Scientist: How does a binder grip a surface crowded with carboxylates, with only an exposed strand edge and a few greasy patches to hold? That is the problem posed by this DUF600 domain-containing protein from Bacteroidota.

The target sequence is MSLDKKFQELFTKMVEISFEYVNRNVKEVEGIYIYNAMEGGEYCYNVFYKINNNIVESHEVNLVSEEQYDVSDERCFGMLELGSGYLENIEKLFKKSERNIPTLLKMFYNPKTGEFNNDISYEFNYLNHEERIAEDGFEEWIIEEKNKLAEV

The starting design, a 76-residue minibinder, is MKEIEKEIIIKNKDDGKKVLRIKIYIDDDEVKVFSKEGGRPRLIIFKDTEYKDEQVKNLIKRLIKKGRKLEKLKNK

The predicted pose of the binder on its target:
Amino acid sequence: MSLDKKFQELFTKMVEISFEYVNRNVKEVEGIYIYNAMEGGEYCYNVFYKINNNIVESHEVNLVSEEQYDVSDERCFGMLELGSGYLENIEKLFKKSERNIPTLLKMFYNPKTGEFNNDISYEFNYLNHEERIAEDGFEEWIIEEKNKLAEV
Amino acid sequence: MKEIEKEIIIKNKDDGKKVLRIKIYIDDDEVKVFSKEGGRPRLIIFKDTEYKDEQVKNLIKRLIKKGRKLEKLKNK
Repeated sequence: MSLDKKFQELFTKMVEISFEYVNRNVKEVEGIYIYNAMEGGEYCYNVFYKINNNIVESHEVNLVSEEQYDVSDERCFGMLELGSGYLENIEKLFKKSERNIPTLLKMFYNPKTGEFNNDISYEFNYLNHEERIAEDGFEEWIIEEKNKLAEV
Repeated sequence: MKEIEKEIIIKNKDDGKKVLRIKIYIDDDEVKVFSKEGGRPRLIIFKDTEYKDEQVKNLIKRLIKKGRKLEKLKNK
């Protein structure tokens, strides 16, 4: 299997994990936002959604959805744990390919259209920082997407 | 394989609700830091790093500091 095909499979798996969390519901899920931070041996995977024209985190999906999803701690943390594992594999593949290793992958998937975007960054933002943690970037991204909705 | 679990809980004084819960699982290959902040699930994994003890300590300090800041805001 080619290197590019291996990357494609891992990106697909990360999307599939987050899409399965919302039962692959194409009727109301309009966006899946996947945050991946990997700085200096730290791995952070987390997800938020656009559902019925609202931006919500994984534990909040039932506040805006018509379908009732399983938002138990077991399911939420299970998703984060599985996604973090695939993120580790992505980093290993970057190392094996002798490519520069990114610190941040911000992925977007629209289940209705099939649109996929992967915004890749190489800056170190959290490693050895006195106050910032990886989740601060995740929270900032959520606010940014909420602001974009308010502009329409 | 030995799994060590440590738990840290910060609660709101007025209603007793958990503001921050941190669970830490340690084995030979990795450290998993699960946290729940105001219902938000979070996970950070440290793996294959010679220096993970200091990184984990720093993360825990920052999470605790963040949790106490949220406690103050809820008590305003």

Colleague: Every structure here is predicted, and each verdict on binding is computed from those structures rather than measured. The binder's fourth strand pairs with the target's backbone at G41, Y43 and N46. Binder F34, P41 and L43 cover the patch around target F77 and L80, the binder's helix lies against target I133, and lysines and arginines meet the surrounding acids.

Scientist: Taking that binder as the parent sequence, is the interaction likely to be reinforced by G39->Y + F46->R?

Colleague: No, it is likely undermined. The tyrosine settles against target H59, which the glycine only grazes, and the arginine rests on target E42 as the phenylalanine does, with no salt bridge. Meanwhile, binder L59 loses target I133. Either substitution could be responsible.

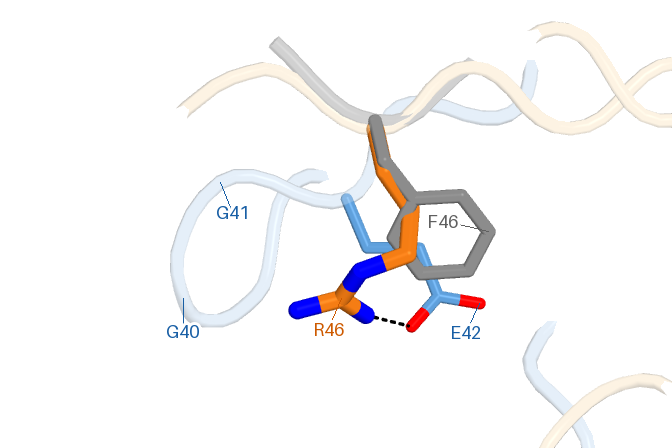
F46->R near target G40, G41 and E42, with the old side chain gray, the new one orange and target residues blue. The close-ups each come from a single predicted structure, whose polar contacts are dashed; some don't hold up in repeat predictions, and the text doesn't count them.

Scientist: Is the G38->L + L43->D mutant a worse binder than the parent sequence?

Colleague: Yes, it is predicted to bind worse. Position 38 only skims target H59 either way. Binder L43 lies on target L80 and E81, whereas aspartate keeps only L80. A carboxylate between a leucine and a glutamate is a plausible liability, though the loop substitution may contribute.

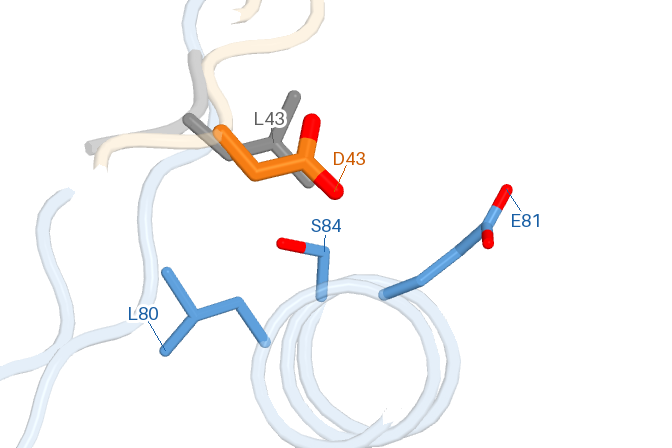
L43->D beside target L80, E81 and S84.

Scientist: Where does E37->D stand relative to the parent sequence?

Colleague: Level with it in predicted binding. Binder E37 sits near the like charge of target E139, and the shorter aspartate has no lasting target contact. Binder R40 also comes off target H59. Any relief from repulsion brings no net gain.

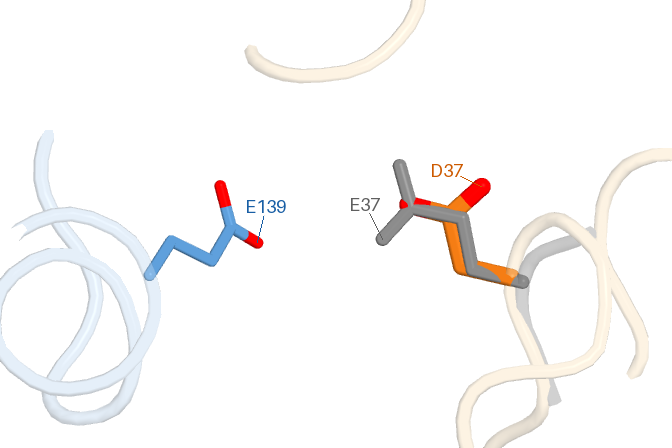
E37->D with target E139.

Scientist: Is R40->E + R62->P likely to strengthen the interaction?

Colleague: No, it likely weakens it. Binder R40 forms salt bridges with target E57 and E139, and glutamate puts a like charge beside both. In the helix, R62 hydrogen-bonds to the backbone of target Y126, H129 and R132. Proline loses those bonds and tends to distort helices, so both substitutions are suspect.

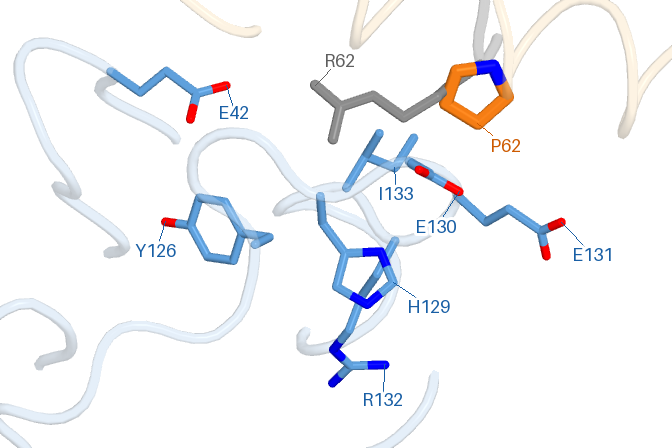
R62->P near target Y126 and the stretch from H129 to I133.

Scientist: Does G39->S + L43->V make a worse binder?

Colleague: No, predicted binding is about the same. Serine leans on target H59, and valine keeps leucine's contacts with target L80 and E81 while adding F77. Position 43 seems to accept a smaller side chain that is still hydrophobic.

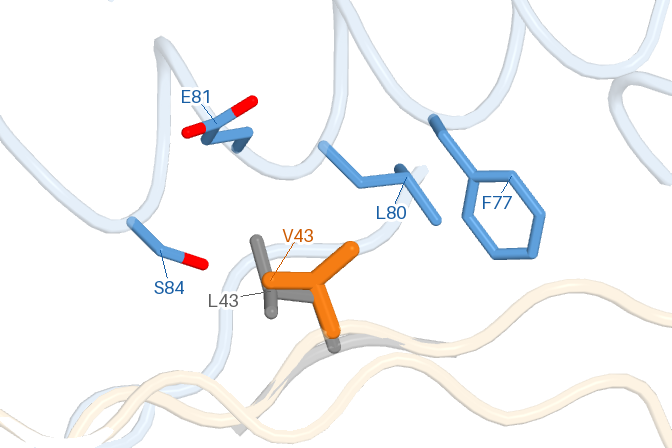
L43->V among target F77, L80, E81 and S84.

Scientist: How does P41->S compare with the parent sequence?

Colleague: They come out level in the predictions. Serine gives up the proline ring's packing on target H59, C76 and F77 but keeps the backbone hydrogen bond to target N46. Binder Y25 and L43 now touch target F77, which may compensate.

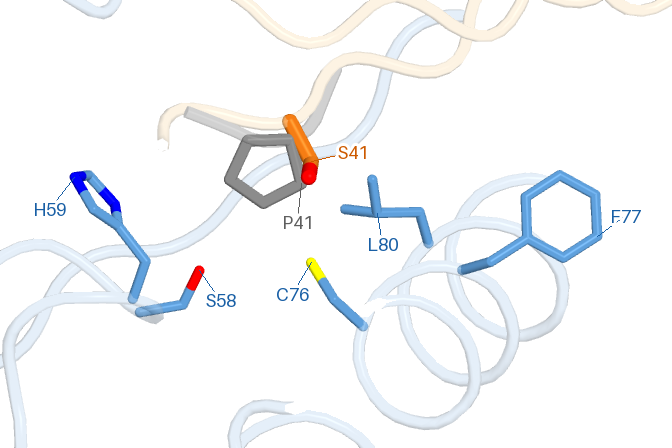
P41->S near target H59, C76 and F77.

Scientist: Is the interaction likely to be reinforced by I45->V + L59->E?

Colleague: No, it is likely left as is. Valine loses isoleucine's contact with target S84 but preserves the backbone pairing with target Y43. At binder position 59, glutamate abandons target I133 and sits near target E42 and E135. That looks unfavorable, and the contacts don't explain why it is tolerated.

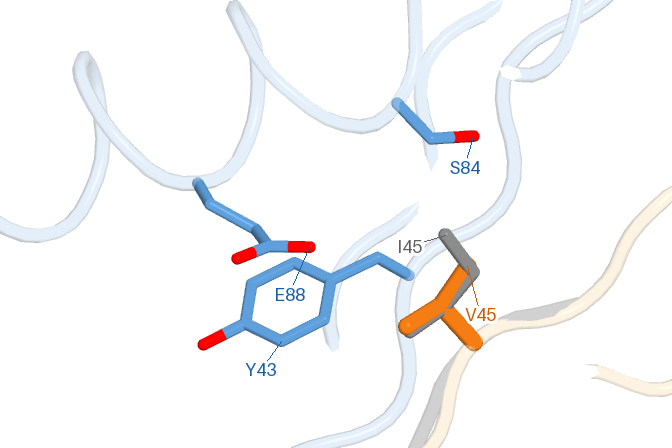
I45->V beside target Y43, S84 and E88.

Scientist: Is the binder worse after R40->N + F46->D?

Colleague: Yes, it is predicted to bind far worse, and it cannot be placed reliably on the target. Asparagine removes the charge that pairs with target E57 and E139, and aspartate puts an acid where phenylalanine rests on target E42. Both fit poorly with an acidic surface, but without a trustworthy complex that is only inference.

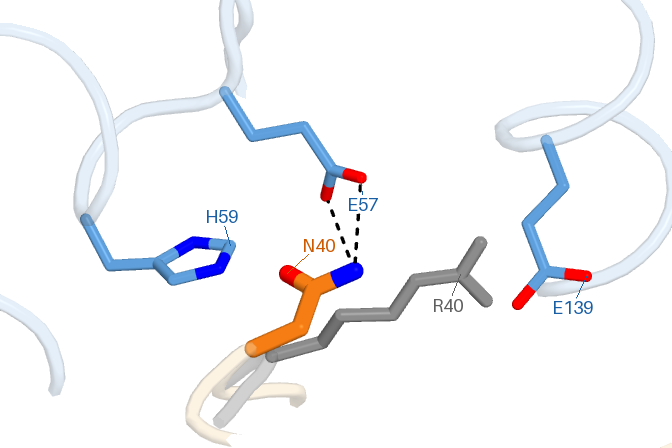
R40->N with target E57, H59 and E139.

Scientist: Where does K32->H stand?

Colleague: Level with the parent sequence in modelled binding. The lysine's salt bridge to target E81 becomes a histidine hydrogen bond, so a polar partner may suffice here. Elsewhere, binder I44 gains target E135, and binder R40 loses its bridge to target E57.

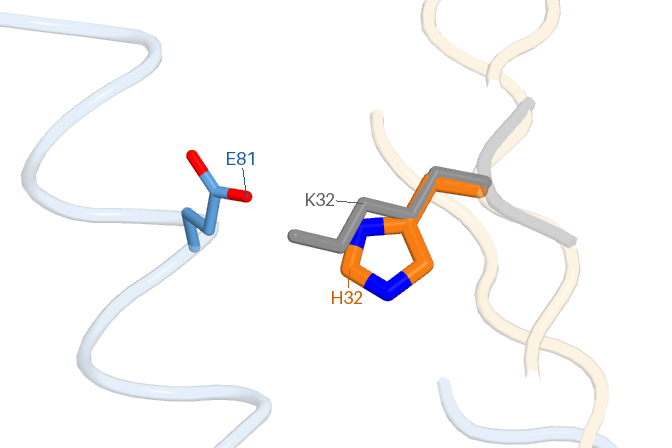
K32->H with target E81.

Scientist: Is F46->S + R62->K likely to reinforce the interaction?

Colleague: Yes, it is likely reinforced, and this mutant becomes the parent sequence. Serine makes only glancing contact with target G41 and E42, where phenylalanine presses on E42. Lysine keeps arginine's hydrogen bonds to the backbone of target Y126, H129 and R132. Less bulk may help the surfaces fit, but no new contact explains the gain, and neither substitution can claim it alone.

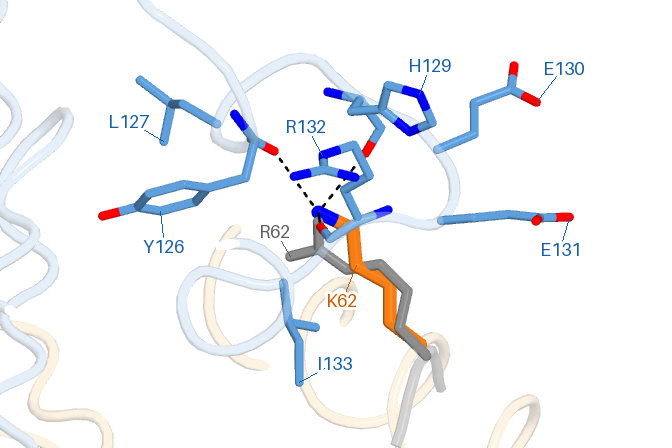
R62->K near target Y126 and the stretch from H129 to I133.

Scientist: Does F34->L + Q55->R bind worse than this new parent sequence?

Colleague: Yes, the prediction is for weaker binding. Leucine still touches target F77, while arginine keeps glutamine's hydrogen bond to the backbone of target G40 and adds packing on target G40 and L127. The contacts don't reveal the cost. Perhaps the aromatic ring suits target F77 better, or arginine crowds the loop.

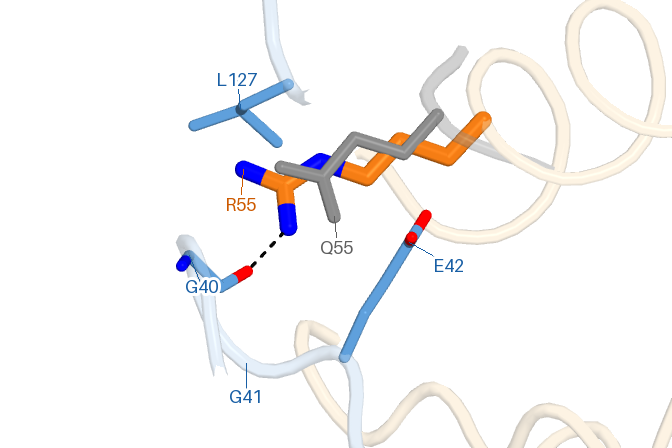
Q55->R beside target G40, G41, E42 and L127.

Scientist: Where does the E37->L + R42->S mutant stand?

Colleague: Ahead in predicted binding, so it is carried forward. Leucine has no settled target contact but removes an acid near target E139. Serine gives up arginine's bridge to target E139 and packing on target I133, and hydrogen-bonds to target E135 instead. Binder G39 gains a backbone hydrogen bond to target H59, and binder R40 and I44 reach target F138 and C44. The strand may seat better, although the two substitutions' shares are unknown.

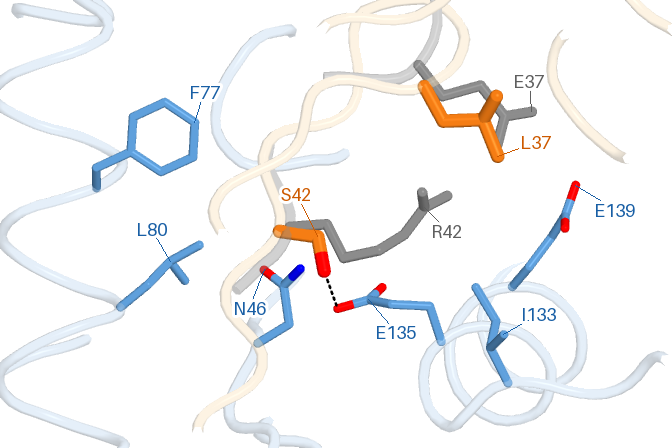
R42->S and E37->L, with target N46, I133, E135 and E139 among the residues drawn.

Scientist: Is P41->V + K66->A likely to strengthen the interaction?

Colleague: No, it is likely undermined. Valine keeps proline's contacts with target N46, C76 and F77 but loses target H59. Alanine drops the lysine's bridge to target D136 and its packing on target I133. Binder Q55 and L59 also lose hold of target G40 and I133, hinting at a looser helix, though either substitution could cause that.

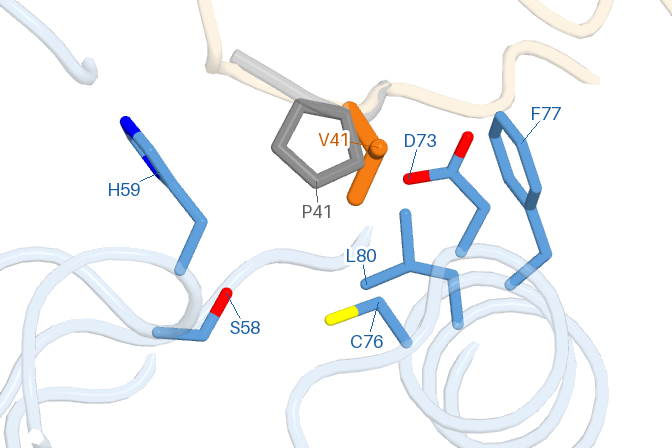
P41->V near target H59, C76 and F77.

Scientist: Is the binder worse after L59->H?

Colleague: No, it is expected to bind about the same. Histidine keeps leucine's packing on target I133 and adds a hydrogen bond to target E135. The bond may merely repay the cost of taking a polar group out of water.

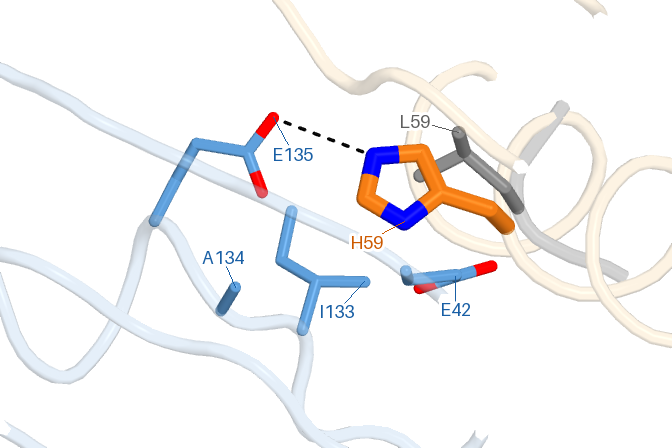
L59->H beside target E42, I133, A134 and E135.

Scientist: How does E3->K + I44->V compare with the parent sequence?

Colleague: It is predicted to be level. Binder position 3 has no persistent target contact with either charge. Valine, branched and strand-friendly like isoleucine, covers the same target residues, E42 and C44.

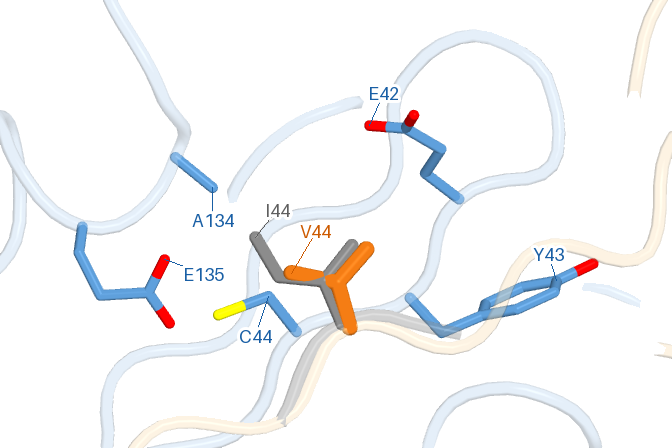
I44->V near target E42, Y43, C44 and E135.

Scientist: Is L63->D likely to reinforce the interaction?

Colleague: No, it is likely undermined, and severely. Both side chains only brush target I133, yet binder G39, I44 and Q55 lose their contacts with target H59, C44 and G40. Such scattered losses suggest that the leucine supports the binder's own fold or the placement of its helix, a job a carboxylate would do poorly.

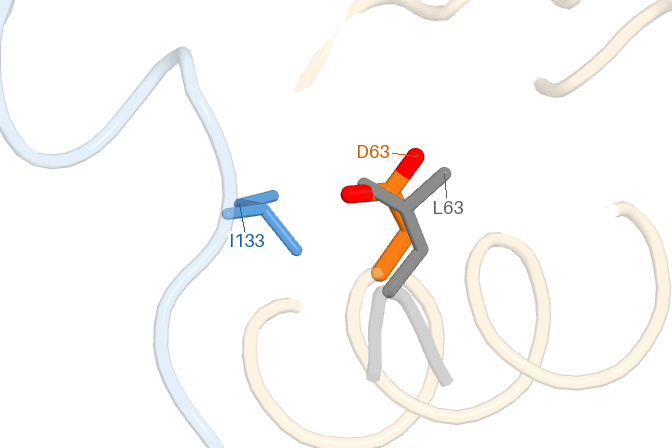
L63->D with target I133.

Scientist: Does K66->E make a worse binder?

Colleague: No, it is predicted to bind better, and it joins the parent sequence. Glutamate loses the lysine's contacts with target I133 and D136, and binder K62 loses backbone hydrogen bonds to target H129 and R132. In exchange, binder K47 packs against target G41, and binder T49 and Y51 engage target G40. The glutamate itself holds nothing steadily, so the benefit is probably indirect, perhaps a shift of the helix.

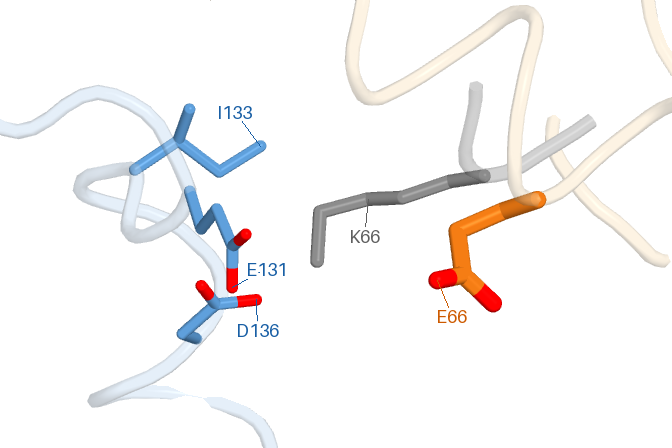
K66->E near target E131, I133 and D136.

Scientist: Where does I45->V + L59->H stand against that parent sequence?

Colleague: Far behind in predicted binding, with no dependable bound arrangement. In the parent sequence, binder I45 pairs with the backbone of target Y43, and binder L59 hardly touches target I133, so these contacts don't explain the drop. Each substitution appears in an earlier mutant without a net penalty, which suggests that the combination or the changed background matters.

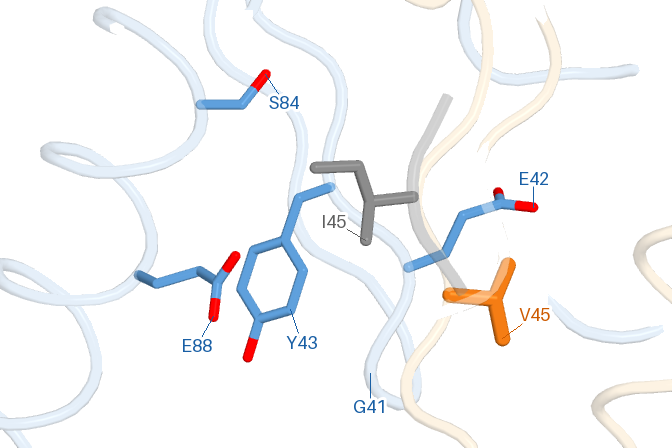
I45->V laid onto the parent sequence's pose, near target Y43, S84 and E88.

Scientist: Which design is best overall?

Colleague: The one carrying E37->L + R42->S + F46->S + R62->K + K66->E. It is predicted to bind far better than the start, and its interface is modelled with confidence.

Its sequence is MKEIEKEIIIKNKDDGKKVLRIKIYIDDDEVKVFSKLGGRPSLIISKDTEYKDEQVKNLIKKLIKEGRKLEKLKNK

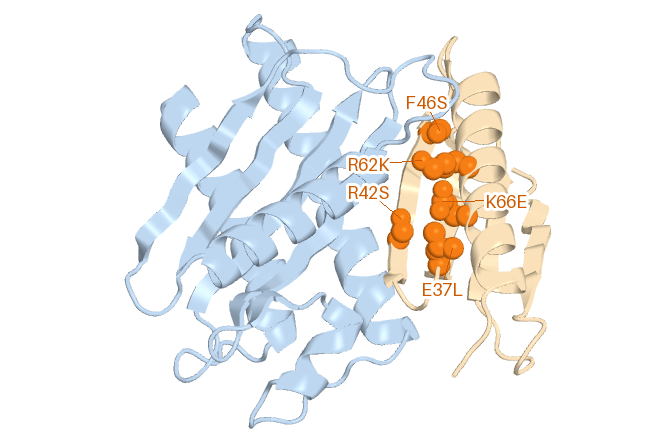
The whole final complex, with the target pale blue, the binder pale orange and side chains that differ from the start as orange spheres.

Scientist: So what does this target want from a binder?

Colleague: The predictions favor a strand whose backbone at binder positions 41, 45 and 47 pairs with target N46, Y43 and G41. Around it they favor hydrophobic side chains, with F34 on target F77, L43 on target L80 and I44 on target C44. Small serines at binder 42 and 46 and leucine at 37 belong to improved mutants, though each arrives with a partner.

Positive charge is favored where it meets a particular acid: binder R40 with target E57 and E139, K36 with target D73, K47 with target E88 and, in the final model, K62 with target D136. Binder 32 can offer target E81 either a charge or a hydrogen bond. Binder T49, Y51 and Q55 hold the turn around target G40.

The predictions argue most clearly against aspartate in place of binder L63. From paired substitutions, they also caution against removing the charge of binder R40, putting acids at 43 or 46 or proline at 62, and combining V45 with H59 in the final binder. Even on this acidic target they favor glutamate over lysine at binder 66, so each charge has to be judged in its own surroundings.